Tuning a minibinder against an archaeal dCMP deaminase

One tyrosine stands out at this site. It sits on a helix near the end of the target chain, where its ring offers a surface for packing and its hydroxyl a partner for hydrogen bonding. The target is an archaeal protein of the dCMP deaminase family, and the binder is a helical protein of 90 residues.

Target sequence: MTKKEKFIRPTKERYYMNIAKEVAQRANCLATIHGSIIVKDDQIVATGYNGAPRKVRDCIERGNCLRRELKIPSGQRYELCRTVHSEANAIINATRSGTKILGGDIYLYSEKVWEGEEKVINAHPCFICKKMLINAGIKNVFCIQEDGSIKKFVIQDWVEAWKKGDMTDDMDIYDSQYKGMKKN

Starting binder: GEDEEENREILKALFNIMLEAMEDLAKFIKKHEDDFSEESQAIIDEFYEEVEDYEDLYEFLDEISLDELYDILEMMMDSYDDYYDFIFNR

None of these binders was made or assayed, so every structure and outcome here is a computed prediction.

That tyrosine is the target's Tyr174, and the starting binder met it with both its first and third helices. The same helices reached the target's hydrophobic Ile92, Ile128 and Met132, with salt bridges around the edges. Each candidate was built on the best design so far and compared with it. Mutations always refer to the binder.

1. N7S/L14M/F28I altered the first helix, where Asn7 hydrogen-bonded to the backbone of target Thr95, Leu14 touched target Met132, and Phe28 lay against target Met171, Tyr174, Asp175 and Tyr178. Predicted affinity increased, and all three mutations were carried forward. Ser7 kept the hydrogen bond, Ile28 held on to Met171 and Tyr174, and Met14 extended its reach to target Ala88, Ile91 and Ile92. The flexible methionine may have filled that hydrophobic patch better, though its contribution was not isolated.

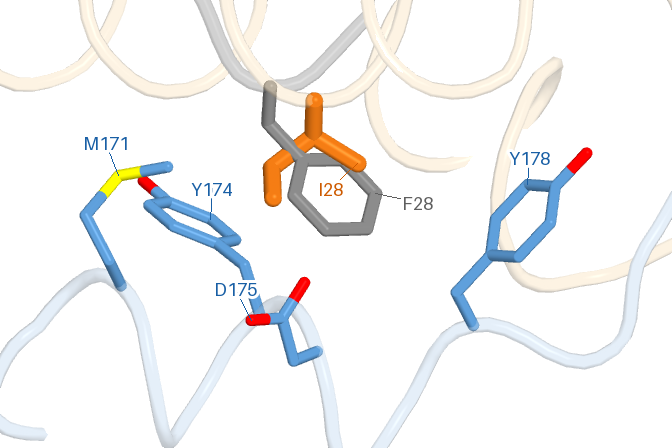
F28I beside target Met171, Tyr174, Asp175 and Tyr178, with the old side chain gray, the new one orange and target residues blue. Here and below, any dashes link polar atoms that lie close in one sampled model; the text goes by what most predictions agree on, which may be fewer bonds.

2. D3W/I28N replaced Asp3, by now salt-bridged to target Lys100, and Ile28, which rested on target Met171 and Tyr174. The candidate underperformed in silico. The binder shifted, Trp3 only grazed target Thr95, and Asn28 kept the same neighbors. A polar amide probably suited those greasy side chains less well.

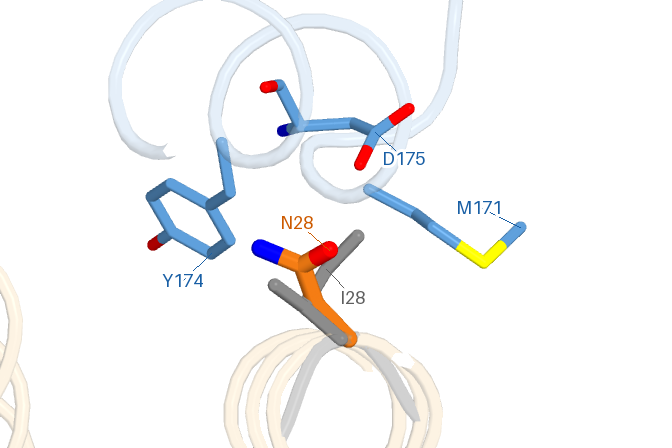
I28N near target Met171, Tyr174 and Asp175, with the old binder overlaid on the new pose.

3. I17L/Y84I changed a residue on each contact helix. Ile17 touched target Lys131 and Met132, while Tyr84 packed against target Arg82 and Tyr174 and hydrogen-bonded to Gln177. Predicted binding was much weaker. Leu17 retained its partners, but Ile84 kept only Tyr174, so losing the tyrosine's ring and hydroxyl was the more visible cost.

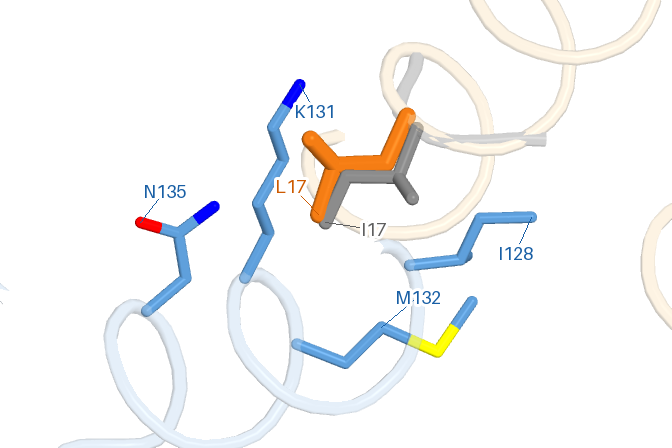
I17L among target Ile128, Lys131, Met132 and Asn135.

4. E6K/E74A removed two acids: Glu6, paired with target Lys100, and Glu74, paired with target Arg54 and Arg96. The change was predicted to be neutral and was not kept. Lys6 found no stable partner, and Ala74 just brushed target Pro53. These salt bridges apparently added little, perhaps because water competes well for charges at an interface's edge.

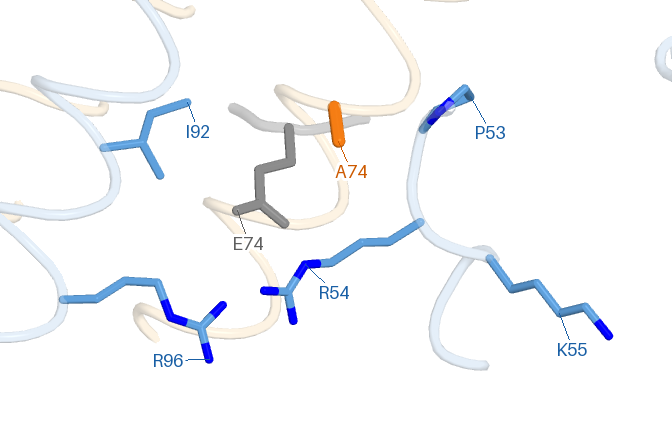
E74A near target Pro53, Arg54 and Arg96.

5. L73N/I87S put small polar residues into the third helix, where Leu73 lightly touched target Ile92 and Ile87 leaned on target Tyr178. The predicted effect was strongly negative. No reliable pose emerged, so the new contacts could not be read. Losing hydrophobic surface may have hurt the interface, the binder's own fold, or both.

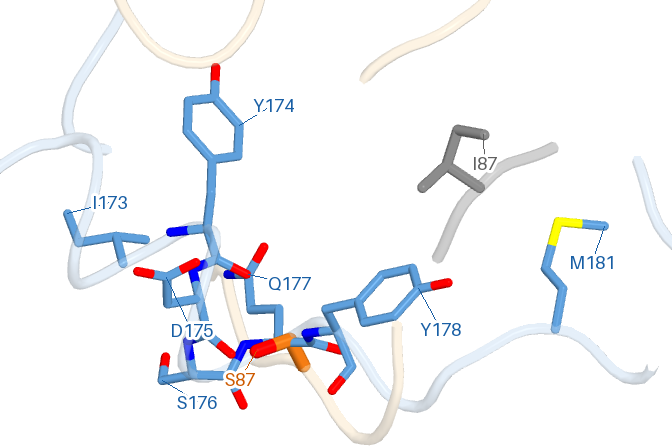
I87S near target Tyr174, Gln177 and Tyr178, with the variant overlaid on the earlier pose.

6. D3I/D82E exchanged Asp3, the partner of target Lys100, and lengthened Asp82, which formed a salt bridge with target Arg67. This pair outperformed the best design so far in silico and was carried forward. Ile3 settled against target Gly98, while Glu82 touched target Ile72 and paired with Arg77. Nonpolar packing on the target's loop may have been worth more than the lost charge pair, although either mutation could explain the gain.

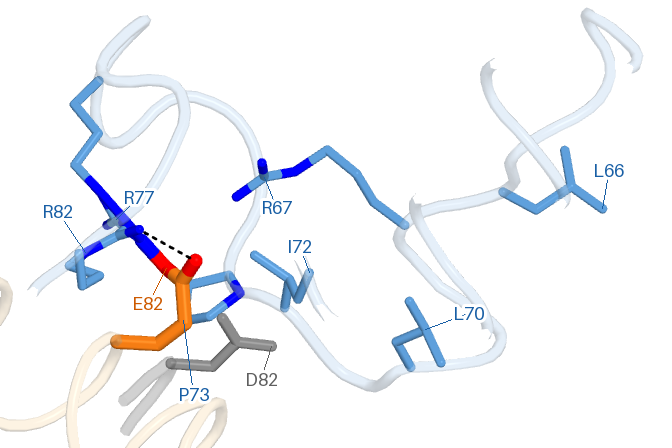
D82E among target Arg67, Ile72 and Arg77.

7. I10Y/F86L enlarged Ile10, which sat against target Thr95, and trimmed Phe86, which had no lasting contact with the target. Predicted affinity decreased sharply, and the binder had no dependable pose. Tyrosine may have been too bulky beside Thr95, or the binder may have needed Phe86 for its own packing.

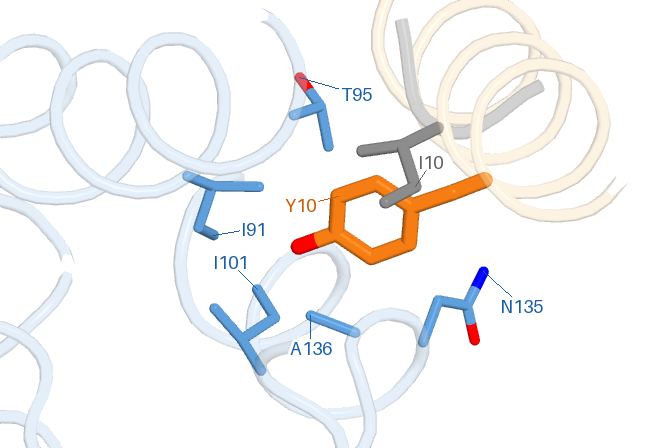
I10Y near target Ile91, Thr95 and Ile101.

8. I17Q/Y84L replaced Ile17, on target Lys131 and Met132, and Tyr84, which lay against target Tyr174 and hydrogen-bonded to Gln177. The result was predicted to be highly deleterious. In a shifted pose, Gln17 added a hydrogen bond to the Met132 backbone, while Leu84 lost Gln177. As in candidate 3, an aliphatic residue seemed a poor substitute for Tyr84, but position 17 changed both times too.

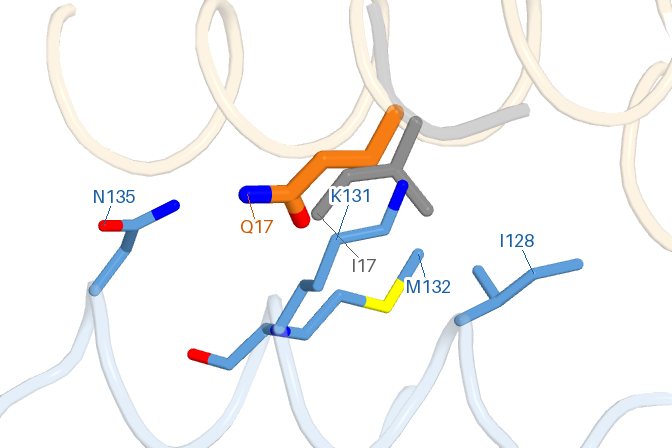
I17Q beside target Lys131, Met132 and Asn135.

9. I28N/H32Y changed Ile28, now spanning target Met171, Tyr174, Asp175 and Tyr178, along with His32, which rested on Tyr178. The candidate underperformed badly in silico. The binder moved, and although Tyr32 still met Tyr178, Asn28 only skimmed Met171 and Asp175. Together with candidate 2, this suggested that position 28 needed a hydrophobic side chain.

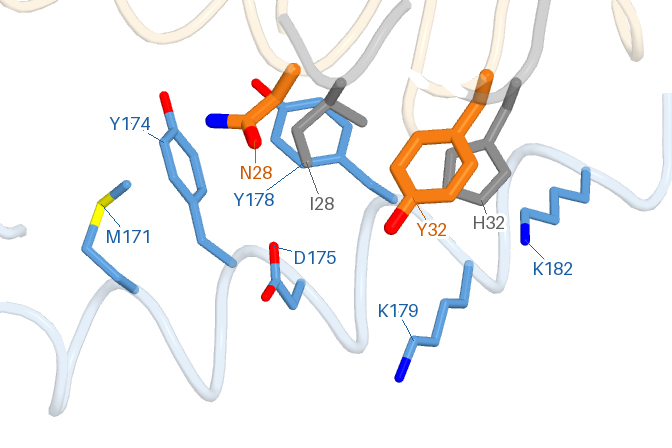
I28N and H32Y facing target Met171, Tyr174, Asp175 and Tyr178.

10. L11I/M77A reshaped Leu11, against target Thr95, and shortened Met77, which lightly touched target Ala88, Asn89 and Ile92. Predicted binding was far weaker. The pose changed, with Ile11 still on Thr95 and Ala77 out of steady contact. Despite its light touch, the methionine may have filled space that alanine left empty.

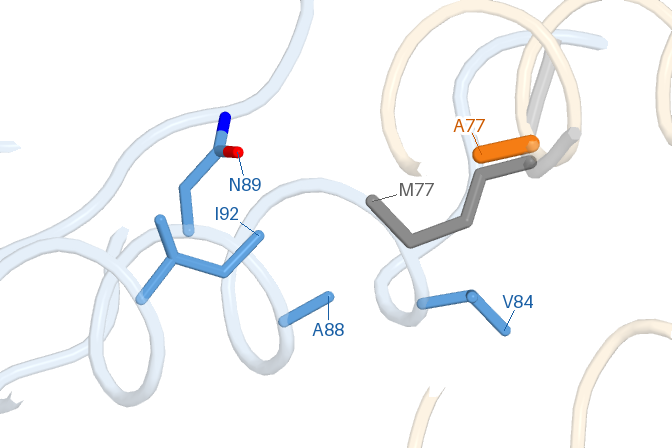
M77A near target Val84, Ala88, Asn89 and Ile92.

11. I17L/E74Y swapped Ile17, on target Lys131 and Met132, and Glu74, salt-bridged to target Arg54. The predicted effect was negative. Leu17 kept the same contacts, and Tyr74 lay against target Pro53 and Ile92 in a shifted pose. Since alanine had been tolerated at 74 in candidate 4, the ring's bulk or leucine's different branching seemed likelier causes than the missing charge.

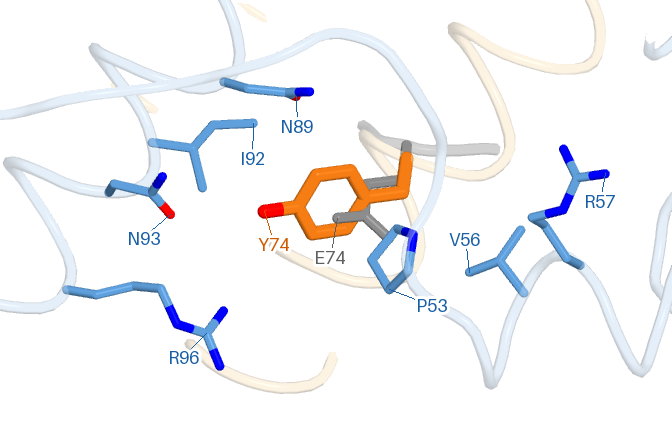
E74Y among target Pro53, Ile92 and Arg96.

12. D34E/Y70I lengthened Asp34, which had no stable target partner, and replaced Tyr70, which lay on target Thr95 and Arg96 and hydrogen-bonded to the Thr95 backbone. The pair was predicted to be beneficial, and both mutations were kept. Glu34 remained free, but the binder resettled with Ile70 against target Ile92 and Arg96, and binder Glu74 regained its salt bridge to Arg96. The compact isoleucine plausibly fitted this spot better, though it was never tried alone.

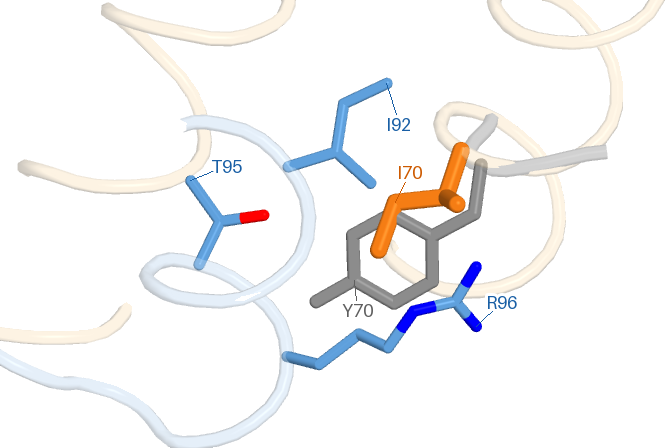
Y70I beside target Ile92, Thr95 and Arg96.

13. A21M/E82D/I87R changed Ala21, against target Ile128, Glu82, by now without a steady partner, and Ile87, against target Tyr178. Predicted affinity fell steeply, and no trustworthy pose was found. Methionine may have crowded a spot sized for alanine, and, as in candidate 5, position 87 had lost its hydrophobic side chain.

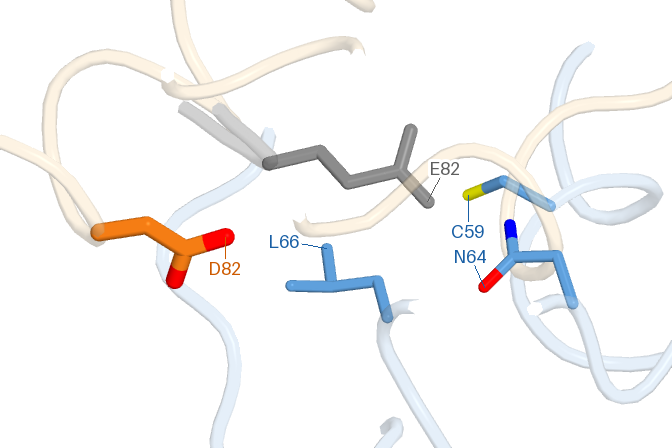
E82D near target Cys59, Asn64 and Leu66, with the variant overlaid on the earlier pose.

14. I70M/E82D replaced Ile70, on target Ile92 and Arg96, and shortened the unpartnered Glu82. Predicted binding was weaker. Met70 kept both neighbors and added target Thr95, while Asp82 stayed free. The contacts did not explain the decline, though methionine's greater flexibility may have carried a cost.

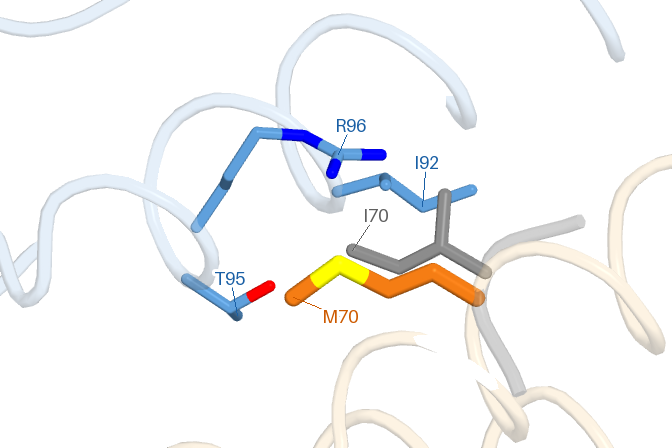
I70M against target Ile92, Thr95 and Arg96.

15. S7N/D35F restored asparagine in place of Ser7, beside target Thr95, and replaced Asp35, which hydrogen-bonded to target Tyr178. This candidate underperformed in silico. Asn7 stayed on Thr95 and Phe35 met target Lys182, but the pose shifted, pulling binder Ile10 off Thr95 and binder Leu25 off Tyr174. The new ring apparently did not repay the lost hydrogen bond and packing.

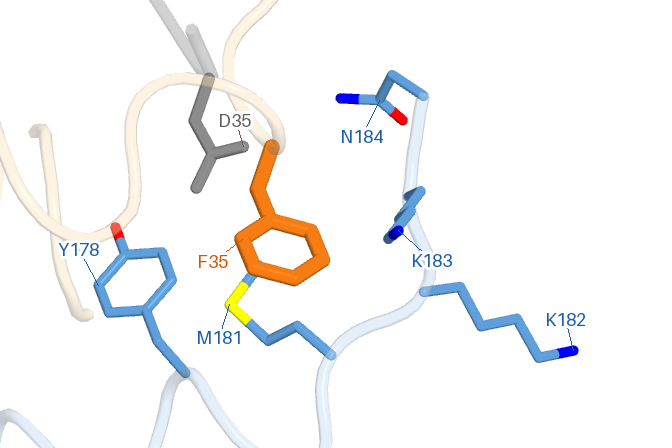
D35F near target Tyr178, Met181 and Lys182.

16. I3L/I70E changed Ile3, on target Gly98 and Lys100, and Ile70, on target Ile92 and Arg96. The predicted effect was strongly negative. In the shifted complex Leu3 scarcely reached Gly98, while Glu70 gained a hydrogen bond to target Thr95 and a salt bridge to Arg96. Those bonds may not have covered the cost of stripping water from a charge next to Ile92.

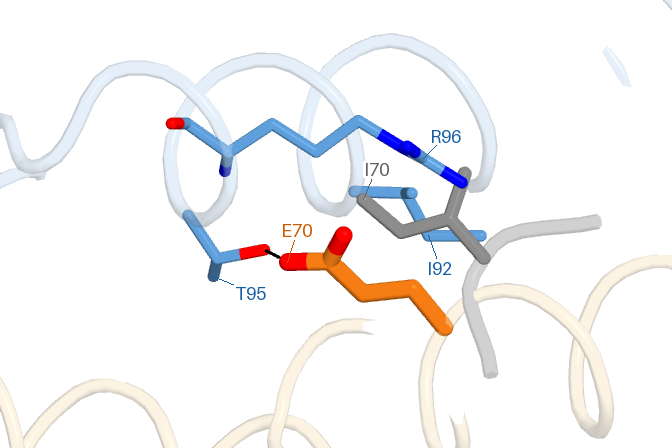
I70E beside target Ile92, Thr95 and Arg96.

17. H32R/R90D replaced His32, on target Tyr178, and reversed the charge of the terminal Arg90, which had no persistent target contact. Predicted affinity decreased. Arg32 paired with target Asp175, and Asp90 grazed target Arg77. The pose also moved, breaking the hydrogen bonds from binder Asp35 to target Tyr178 and binder Tyr84 to target Gln177, which may have outweighed the new salt bridge.

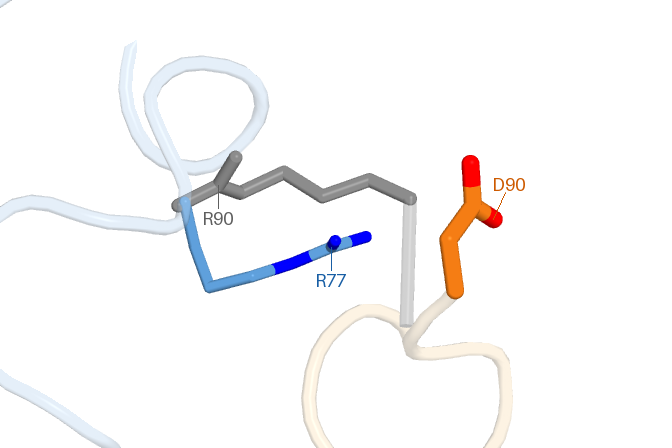
R90D near target Arg77, with the old binder overlaid on the new pose.

18. H32V/D78E altered His32, against target Tyr178, and Asp78, against target Pro53. The combination was predicted to be deleterious. Val32 still touched Tyr178, and Glu78 moved to target Val56 as the pose shifted. The contacts gave no clear cause, though every candidate that replaced His32 had changed pose and lost ground.

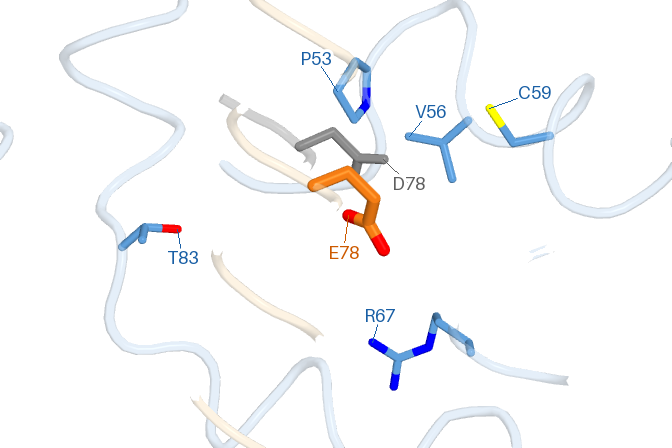
D78E near target Pro53, Val56 and Arg67.

The best design overall was candidate 12, which carried D3I/N7S/L14M/F28I/D34E/Y70I/D82E. Its predicted binding was far stronger than that of the starting binder, and its interface was modelled with confidence.

Final binder: GEIEEESREILKAMFNIMLEAMEDLAKIIKKHEEDFSEESQAIIDEFYEEVEDYEDLYEFLDEISLDELIDILEMMMDSYDEYYDFIFNR

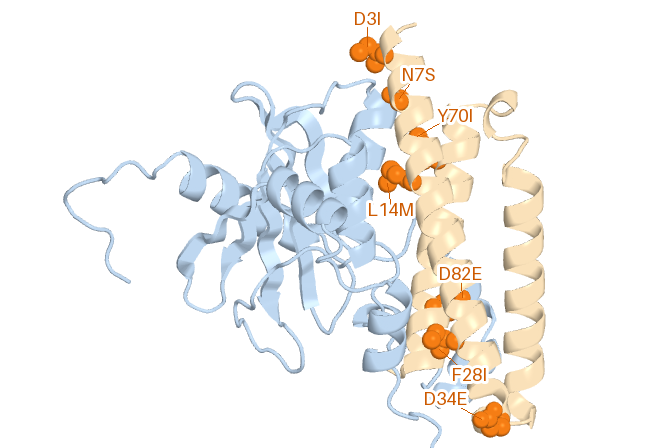
The whole final complex, with the target pale blue, the binder pale orange and side chains that differ from the start as orange spheres.

Mutations always came in groups, so advice on any single position is an inference. Around target Tyr174 and Tyr178, the predictions favor hydrophobic binder residues at 28 and 87, both isoleucine here, with Tyr80 and Phe88 retained from the start. They also favor keeping binder Tyr84 for its ring and its hydrogen bond to target Gln177, and binder His32 and Asp35 beside Tyr178.

Across target Ile92, Thr95, Ile128 and Met132, the predictions favor nonpolar side chains of the right size: methionine at binder positions 14 and 77, isoleucine at 10, 17 and 70, leucine at 73 and alanine at 21. Isoleucine at 3 suits the target's neighboring loop. Salt bridges at the rim look dispensable. The predictions argue against adding bulk at 10 or 21, shrinking 77, removing the ring at 84, or placing polar residues at 28, 70, 73 or 87, even when a new salt bridge is on offer.